# Designing a minibinder for a rhodanese-like domain

The target is a rhodanese-like domain-containing protein from a Chloroflexota bacterium.

Target sequence: MIQEVDLQRAKELIGEGIPIVDVREQRDYDSAHVPGAVHIPLNDILMDTSILPEGDILFVCNVGVTSRVASEMALAAGRANVYNMSDGTKGWVAEGNPVDSA

Starting binder sequence: SEDESEEDVDEFIELIIEIYKLIKRMKEEGPTPEEVKELRERLEKFMREVKEAKEEDDDDDDALEELIQVVKILMRMLEKLYEKAERR

The two are predicted to dock like this:
Amino acid sequence: MIQEVDLQRAKELIGEGIPIVDVREQRDYDSAHVPGAVHIPLNDILMDTSILPEGDILFVCNVGVTSRVASEMALAAGRANVYNMSDGTKGWVAEGNPVDSA
Amino acid sequence: SEDESEEDVDEFIELIIEIYKLIKRMKEEGPTPEEVKELRERLEKFMREVKEAKEEDDDDDDALEELIQVVKILMRMLEKLYEKAERR
Repeated sequence: MIQEVDLQRAKELIGEGIPIVDVREQRDYDSAHVPGAVHIPLNDILMDTSILPEGDILFVCNVGVTSRVASEMALAAGRANVYNMSDGTKGWVAEGNPVDSA
Repeated sequence: SEDESEEDVDEFIELIIEIYKLIKRMKEEGPTPEEVKELRERLEKFMREVKEAKEEDDDDDDALEELIQVVKILMRMLEKLYEKAERR
């Protein structure tokens, strides 16, 4: 099941220790990403879903589309529950939340 | 009206997933050149539709741009299948 989550719910999940997977290109990730996010580009997921962290995952991209595709792929690969940050990194930044950079 | 815009993006995502599953099956079962050609034409048509939607609707510009990037990944995957399917 894919759960679309807003920024407030995403922060709760992050605080609970749910792994965050940023599926954008390297350049976007290096520029600004949600703190603690692991970078796994969508292309790599499409090639091999076993590279994803164990358990439930919070997927993130810029505006929630690419990360929704990643969520669907993880679900199709047998994951029971995944989260998609529907507002994306752009929403995260627009709300004034902190980011890391490479 | 906002629901209509989001429904279009959702429909594009569903099509992407369907196409990905077809590509995976073709890789596993061995593609025919005709199957690869047909899917390429479908992807090219889909790319034109997404770009056209992006030009007509500024509200979904970022989302449709993300869809374009995903379609490019699928086209690259299919190109590799096409090269193998052209063996005699």

Every structure and every effect on binding described here comes from computation rather than measurement.

1. What does I73D do in the binder's third helix? It is predicted to strengthen binding, and this mutant becomes the parent, the design on which further changes are made. Ile73 packs against the target's Leu42 and Asn43, whereas Asp73 only grazes those two and Leu46. The contacts don't explain the gain, though it suggests that this spot has no need of a bulky hydrophobic side chain.

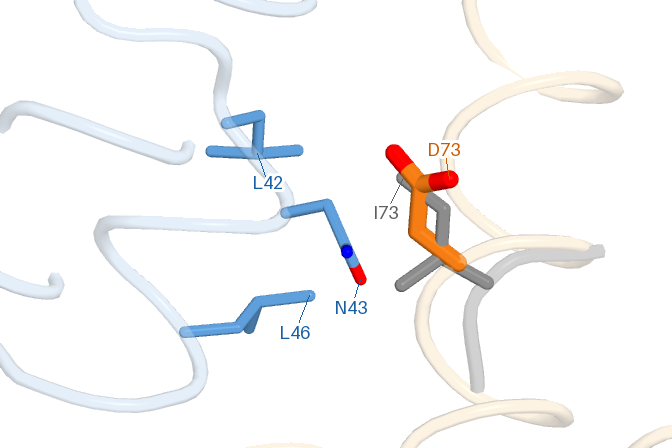
I73D beside the target's Leu42, Asn43 and Leu46, with the old side chain gray, the new one orange and the target's residues blue. Dashes in these pictures mark polar contacts in a single prediction; some don't hold up in repeat predictions, and the text doesn't count them.

2. How does L67F/L74I/R76H, all in helix 3, fare? It is expected to reduce affinity sharply and is dropped. Phe67 and Ile74 keep their predecessors' contacts with the target's Val65 and Leu46, while His76 loses a faint touch on Asn43. Over in helix 1, the binder's Asp10 loses its salt bridge to the target's Arg68, and Ile13 leaves Val65. Perhaps the changes disturb how the helices sit together.

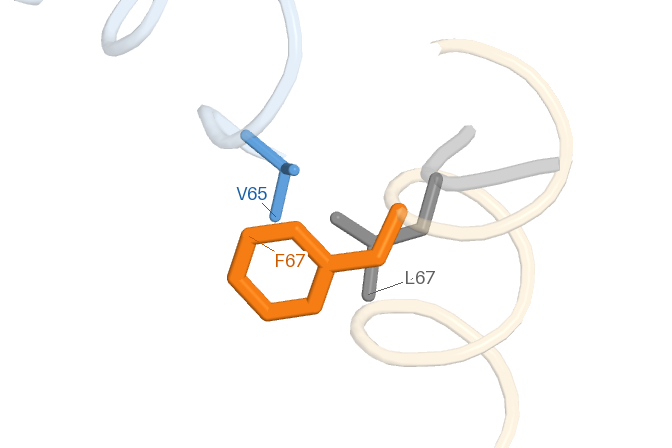
L67F next to the target's Val65.

3. What about D62N/A63V/D73N in the same helix? This mutant is inferior by the score, so the parent stays. The binder's new Val63 packs on the target's Val63, and Asn73 on Leu46. However, the binder's Asn62 offers the target's Lys90 only a hydrogen bond, where Asp62 has a salt bridge and packing. Losing that charge pair may outweigh the added contacts.

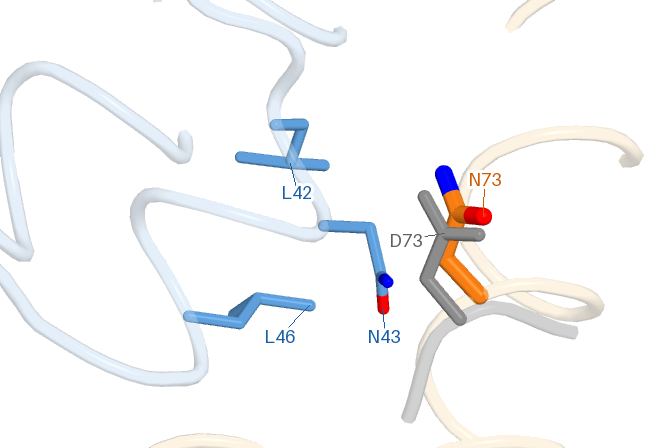
D73N with the target's Leu42, Asn43 and Leu46.

4. What happens when I17V/Q69N/D73N alters helices 1 and 3 together? Binding is predicted to weaken, and the mutant is set aside. The shorter Val17 keeps the target's Glu72 but no longer reaches Val69, and the binder's Asn69 loses a light touch on Glu25. Asn73 again packs on the target's Leu46. Reduced reach could be the cause, though D73N, shared with the previous mutant, is also a suspect.

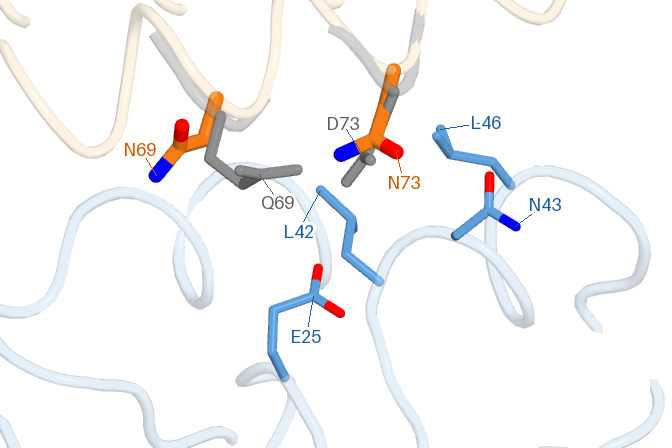
D73N and Q69N near the target's Glu25, Leu42, Asn43 and Leu46.

5. Does M77N in helix 3 make a difference? The score is essentially unchanged, and the parent stays. Asn77 packs on the target's Leu46 as Met77 does, so a smaller, polar side chain appears adequate here.

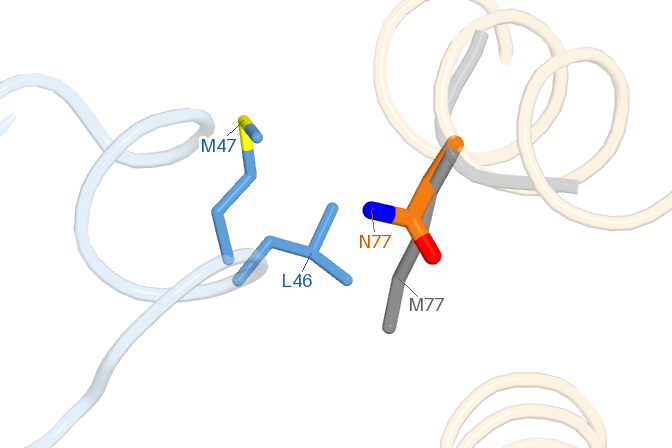
M77N beside the target's Leu46 and Met47.

6. How does I17V/E66Y/D73T compare? The combination is computed to be unfavorable and is not kept. The binder's Glu66 hydrogen-bonds to the backbone of the target's Asn62, Val63, Val65 and Thr66, and to the Thr66 side chain. Tyr66 packs there but hydrogen-bonds only to Asn62. A carboxylate suits backbone NH groups where a loop enters a helix, and losing it probably costs more than Thr73 recovers by bonding to the target's Asn43. Val17, meanwhile, trades the target's Val69 for Met73.

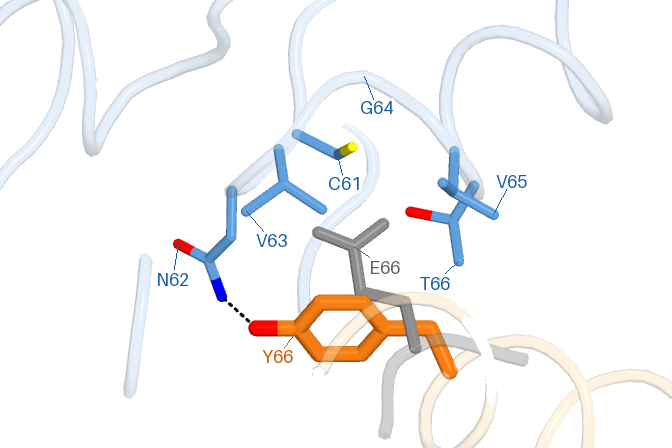
E66Y against the target's stretch from Cys61 to Thr66.

7. What comes of Y20N/A63Q/M77N, spanning helices 1 and 3? It is expected to enhance affinity, and all three changes enter the parent. Asn20 gives up the tyrosine's packing on the target's Met73, but stays against Leu46 and hydrogen-bonds to its backbone. Gln63 packs on the target's Val65, which alanine barely reaches, and Asn77 trades packing on Leu46 for a hydrogen bond to Asn43. The new polar bonds plausibly help, although M77N alone is neutral and neither other change is tested separately.

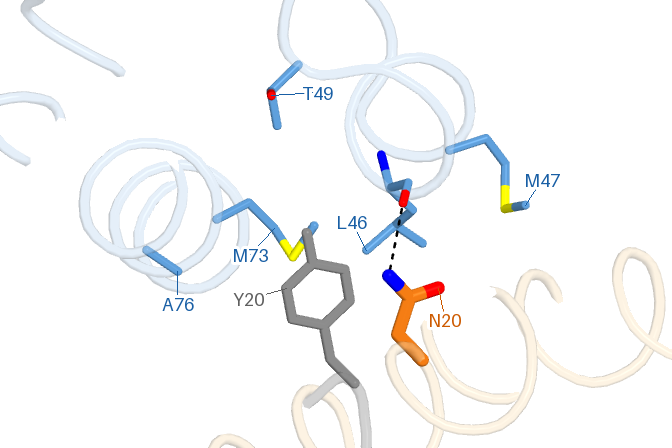
Y20N among the target's Leu46, Met47, Thr49, Met73 and Ala76.

8. What is the effect of V9I in helix 1? Predicted affinity hardly moves, so Val9 stays. Both side chains merely brush the target's Val65, and the extra carbon finds no new contact.

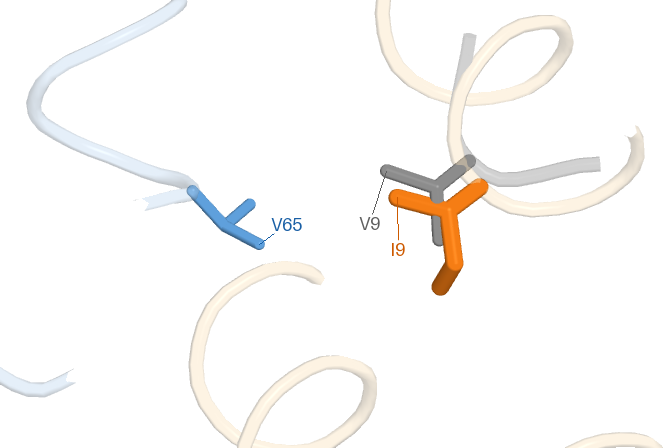
V9I near the target's Val65.

9. What about D60F, in the loop before helix 3? It is computed to be neutral and is not kept. Neither aspartate nor phenylalanine has a lasting contact with the target, so the ring has nothing there to pack against.

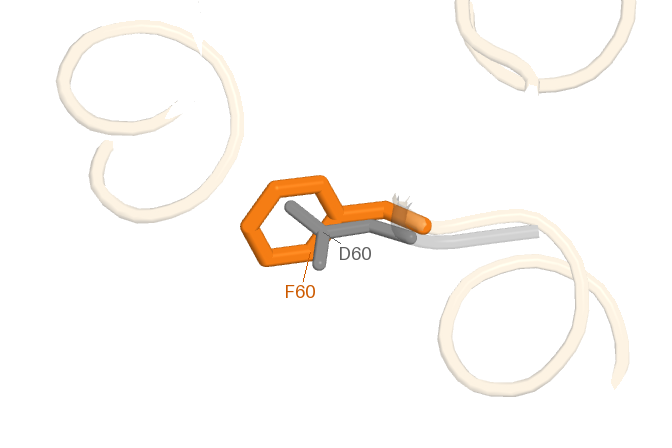
D60F, with no target residue close enough to draw.

10. How does I17L/K24V/V70I, across helices 1 and 3, turn out? This mutant is superior by the score and becomes the parent. Leu17 keeps the isoleucine's packing on the target's Glu72 and Met73, while Val24 only grazes Leu46, losing the lysine's faint contacts with Met47 and Met73. The larger Ile70 reaches the target's Thr66 as well as Leu42, and the binder's Gln69 gains a hydrogen bond to Glu25. Fuller packing at position 70 is a plausible contributor, but the credit can't be divided.

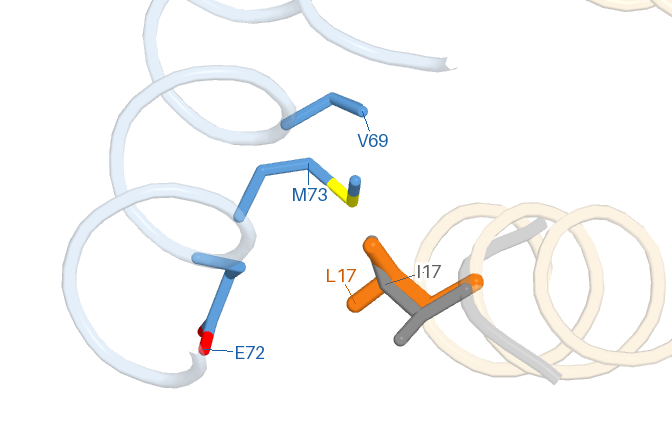
I17L facing the target's Val69, Glu72 and Met73.

11. What does the loop change D58P do? Predicted binding stays about level, and the parent is retained. Neither residue engages the target steadily. The hydrogen bond from the binder's Gln69 to the target's Glu25 disappears, suggesting that it contributes little.

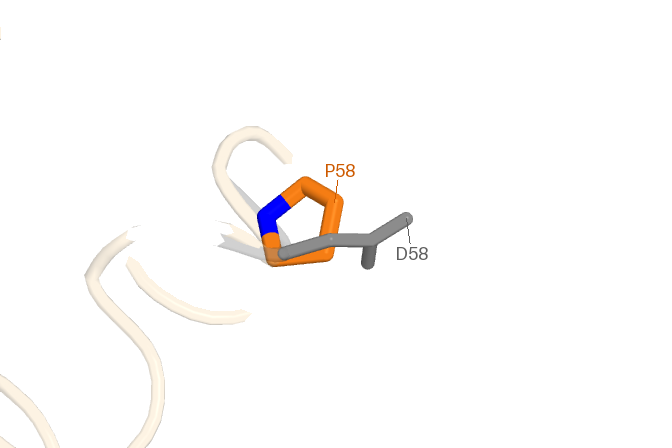
D58P, with no target residue within drawing range.

12. How does D10N/I23E/E66V in helices 1 and 3 fare? It is predicted to weaken binding severely and is discarded. The complex has no reliable modelled arrangement, so new contacts can't be read. In the parent, Asp10 pairs with the target's Arg68, Ile23 packs on Met47, and Glu66 makes its backbone hydrogen bonds. The changes remove two charges and put one against a methionine, and any of these could matter.

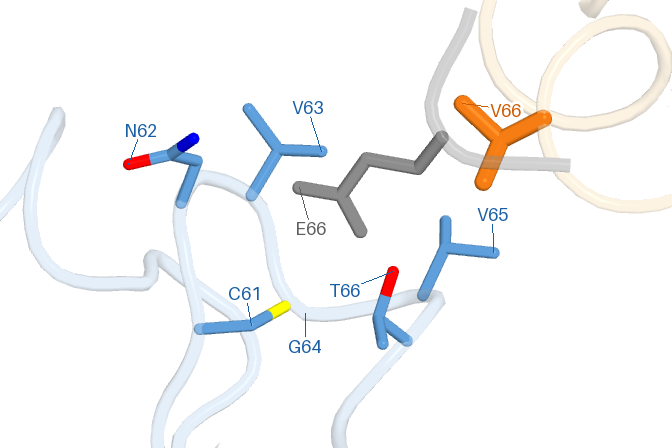
E66V with the target's Cys61 through Thr66.

13. Does R88Q, at the binder's C-terminus, have an effect? The score shows next to none, and Arg88 stays. Neither side chain holds a contact with the target, which likely makes the charge here unimportant.

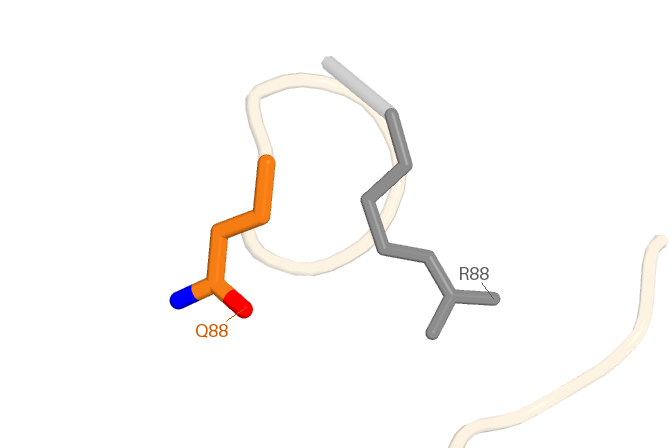
R88Q, with no target residue near enough to show.

14. What follows from V9H/N20L/Q69R in helices 1 and 3? Expected affinity falls steeply, and the parent stands. Leu20 loses the backbone hydrogen bond to the target's Leu46 and packs on Val69, Glu72 and Met73 instead. His9 loses a faint touch on Val65, while the binder's Arg69 packs on the target's Glu25 and forms a salt bridge with Asp28. Helix 1 seems to shift, as Asp10 and Ile13 both lose the target's Arg68. The new contacts apparently can't make up for that.

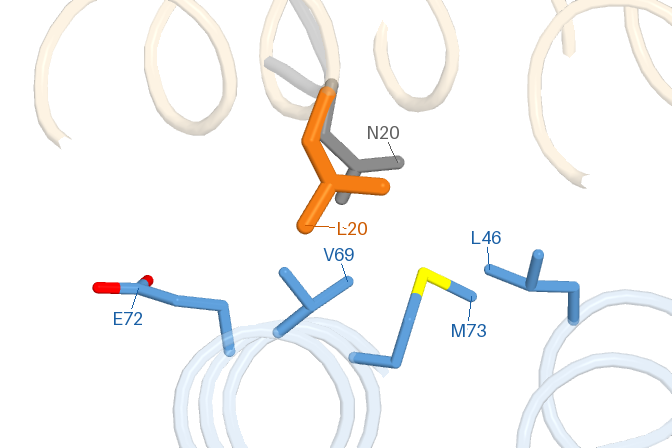
N20L with the target's Leu46, Val69, Glu72 and Met73, the old binder laid onto the new pose.

15. What about I16V/L81V/E83D, which shortens side chains in helices 1 and 3? It is about equal to the parent by the score and is not adopted. Val16 still packs on the target's Val69, Val81 just brushes Met47, and position 83 stays clear of the target. The interface appears to tolerate this trimming.

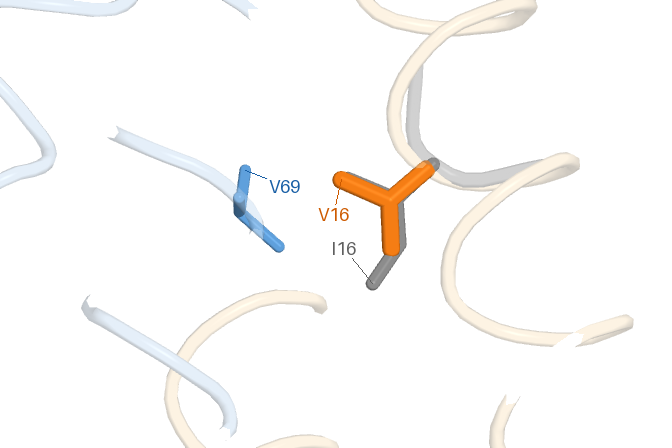
I16V against the target's Val69.

16. How does D10N/L17H/L67Q, in the same two helices, compare? It is computed to be strongly unfavorable and is dropped. Asn10 only grazes the target's Arg68, with no salt bridge. His17 and Gln67 make glancing contacts where the leucines pack, on the target's Glu72 and Met73 and on Val65 respectively. Lost charge pairing and lost hydrophobic packing may both contribute.

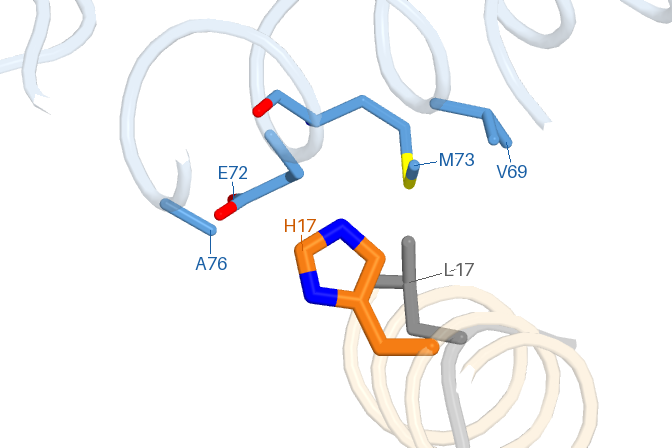
L17H near the target's Val69, Glu72, Met73 and Ala76.

17. What does V9I do in the current parent? Again it leaves predicted binding much the same and is not kept. Ile9, like valine, barely reaches the target's Val65. The binder's Gln69 loses its bond to the target's Glu25, and Asp73 lies near that like charge, with no evident cost.

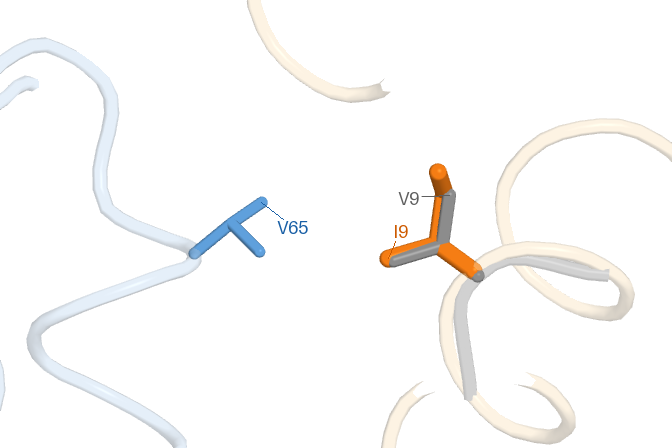
V9I alongside the target's Val65.

18. What is the result of D10E/E66M/I70P in helices 1 and 3? It is expected to reduce affinity, so the parent stays. Glu10 preserves the salt bridge to the target's Arg68, but Met66 only packs on Val65 and makes none of the glutamate's hydrogen bonds. Pro70 keeps the target's Leu42, loses Thr66 and may strain the helix. These two changes are the likelier causes.

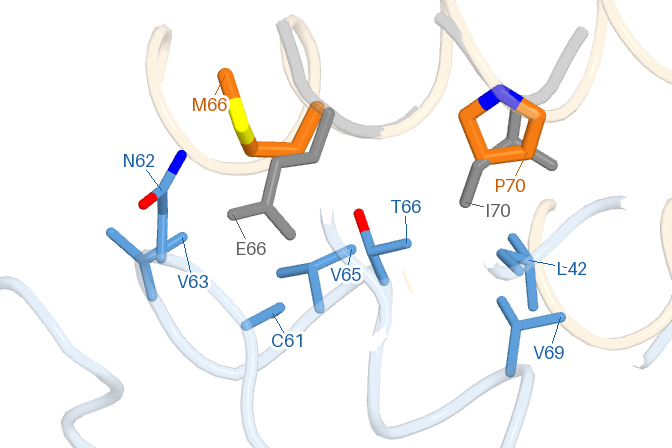
E66M and I70P with the target's Leu42, Cys61, Asn62, Val63, Val65, Thr66 and Val69.

19. What does R87A do at the end of helix 3? It is predicted to make little difference, and Arg87 stays. Neither residue has a stable contact with the target. The bond from the binder's Gln69 to the target's Glu25 again vanishes without apparent penalty.

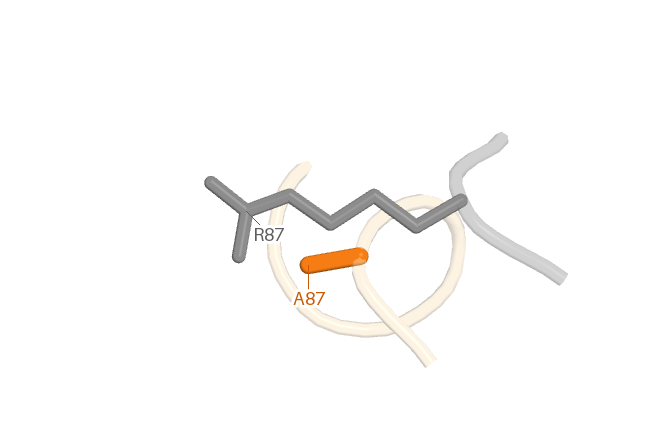
R87A, with no target residue close enough to appear.

The best design overall is mutant 10, which carries I17L/N20-forming Y20N/K24V/A63Q/V70I/I73D/M77N. It is far superior to the start by the score, and its interface is modelled with confidence.

Final binder sequence: SEDESEEDVDEFIELILEINKLIVRMKEEGPTPEEVKELRERLEKFMREVKEAKEEDDDDDDQLEELIQIVKDLMRNLEKLYEKAERR

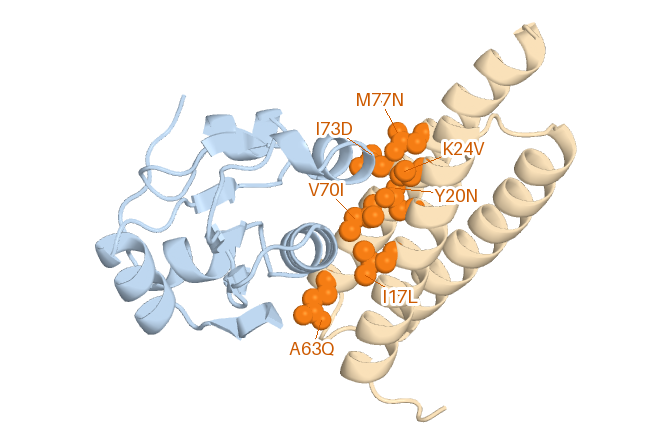
The whole final complex, with the target pale blue, the binder pale orange and the side chains that differ from the start as orange spheres.

For this target, the predictions favor acidic side chains at three binder positions. Glu66 hydrogen-bonds to the target's backbone around Asn62 to Thr66, Asp10 pairs with Arg68, and Asp62 pairs with Lys90. Every mutant that replaces Glu66 or Asp62 scores worse, and every steep drop involves losing the salt bridge from Asp10. All those mutants carry several changes, so the individual contributions remain inferences.

The predictions also favor aliphatic packing. The binder's Ile13, Ile16 and Leu67 cover the target's Val65 and Val69, Leu17 meets Glu72 and Met73, Ile23 meets Met47, and Ile70 meets Leu42 and Thr66. Near the target's Asn43 and Leu46, small polar side chains do well, with Asn20 and Asn77 making hydrogen bonds and Asp73 outscoring isoleucine. The binder's Gln63 adds packing on Val65.

The computed results argue against removing the three acids, making positions 17 and 67 polar, or putting proline at 70. They also counsel caution with a larger residue at 67 or a leucine at 20, both of which appear in mutants that lose the Arg68 salt bridge. The changes tried alone at binder positions 9, 58, 60, 87 and 88 offer no predicted gain.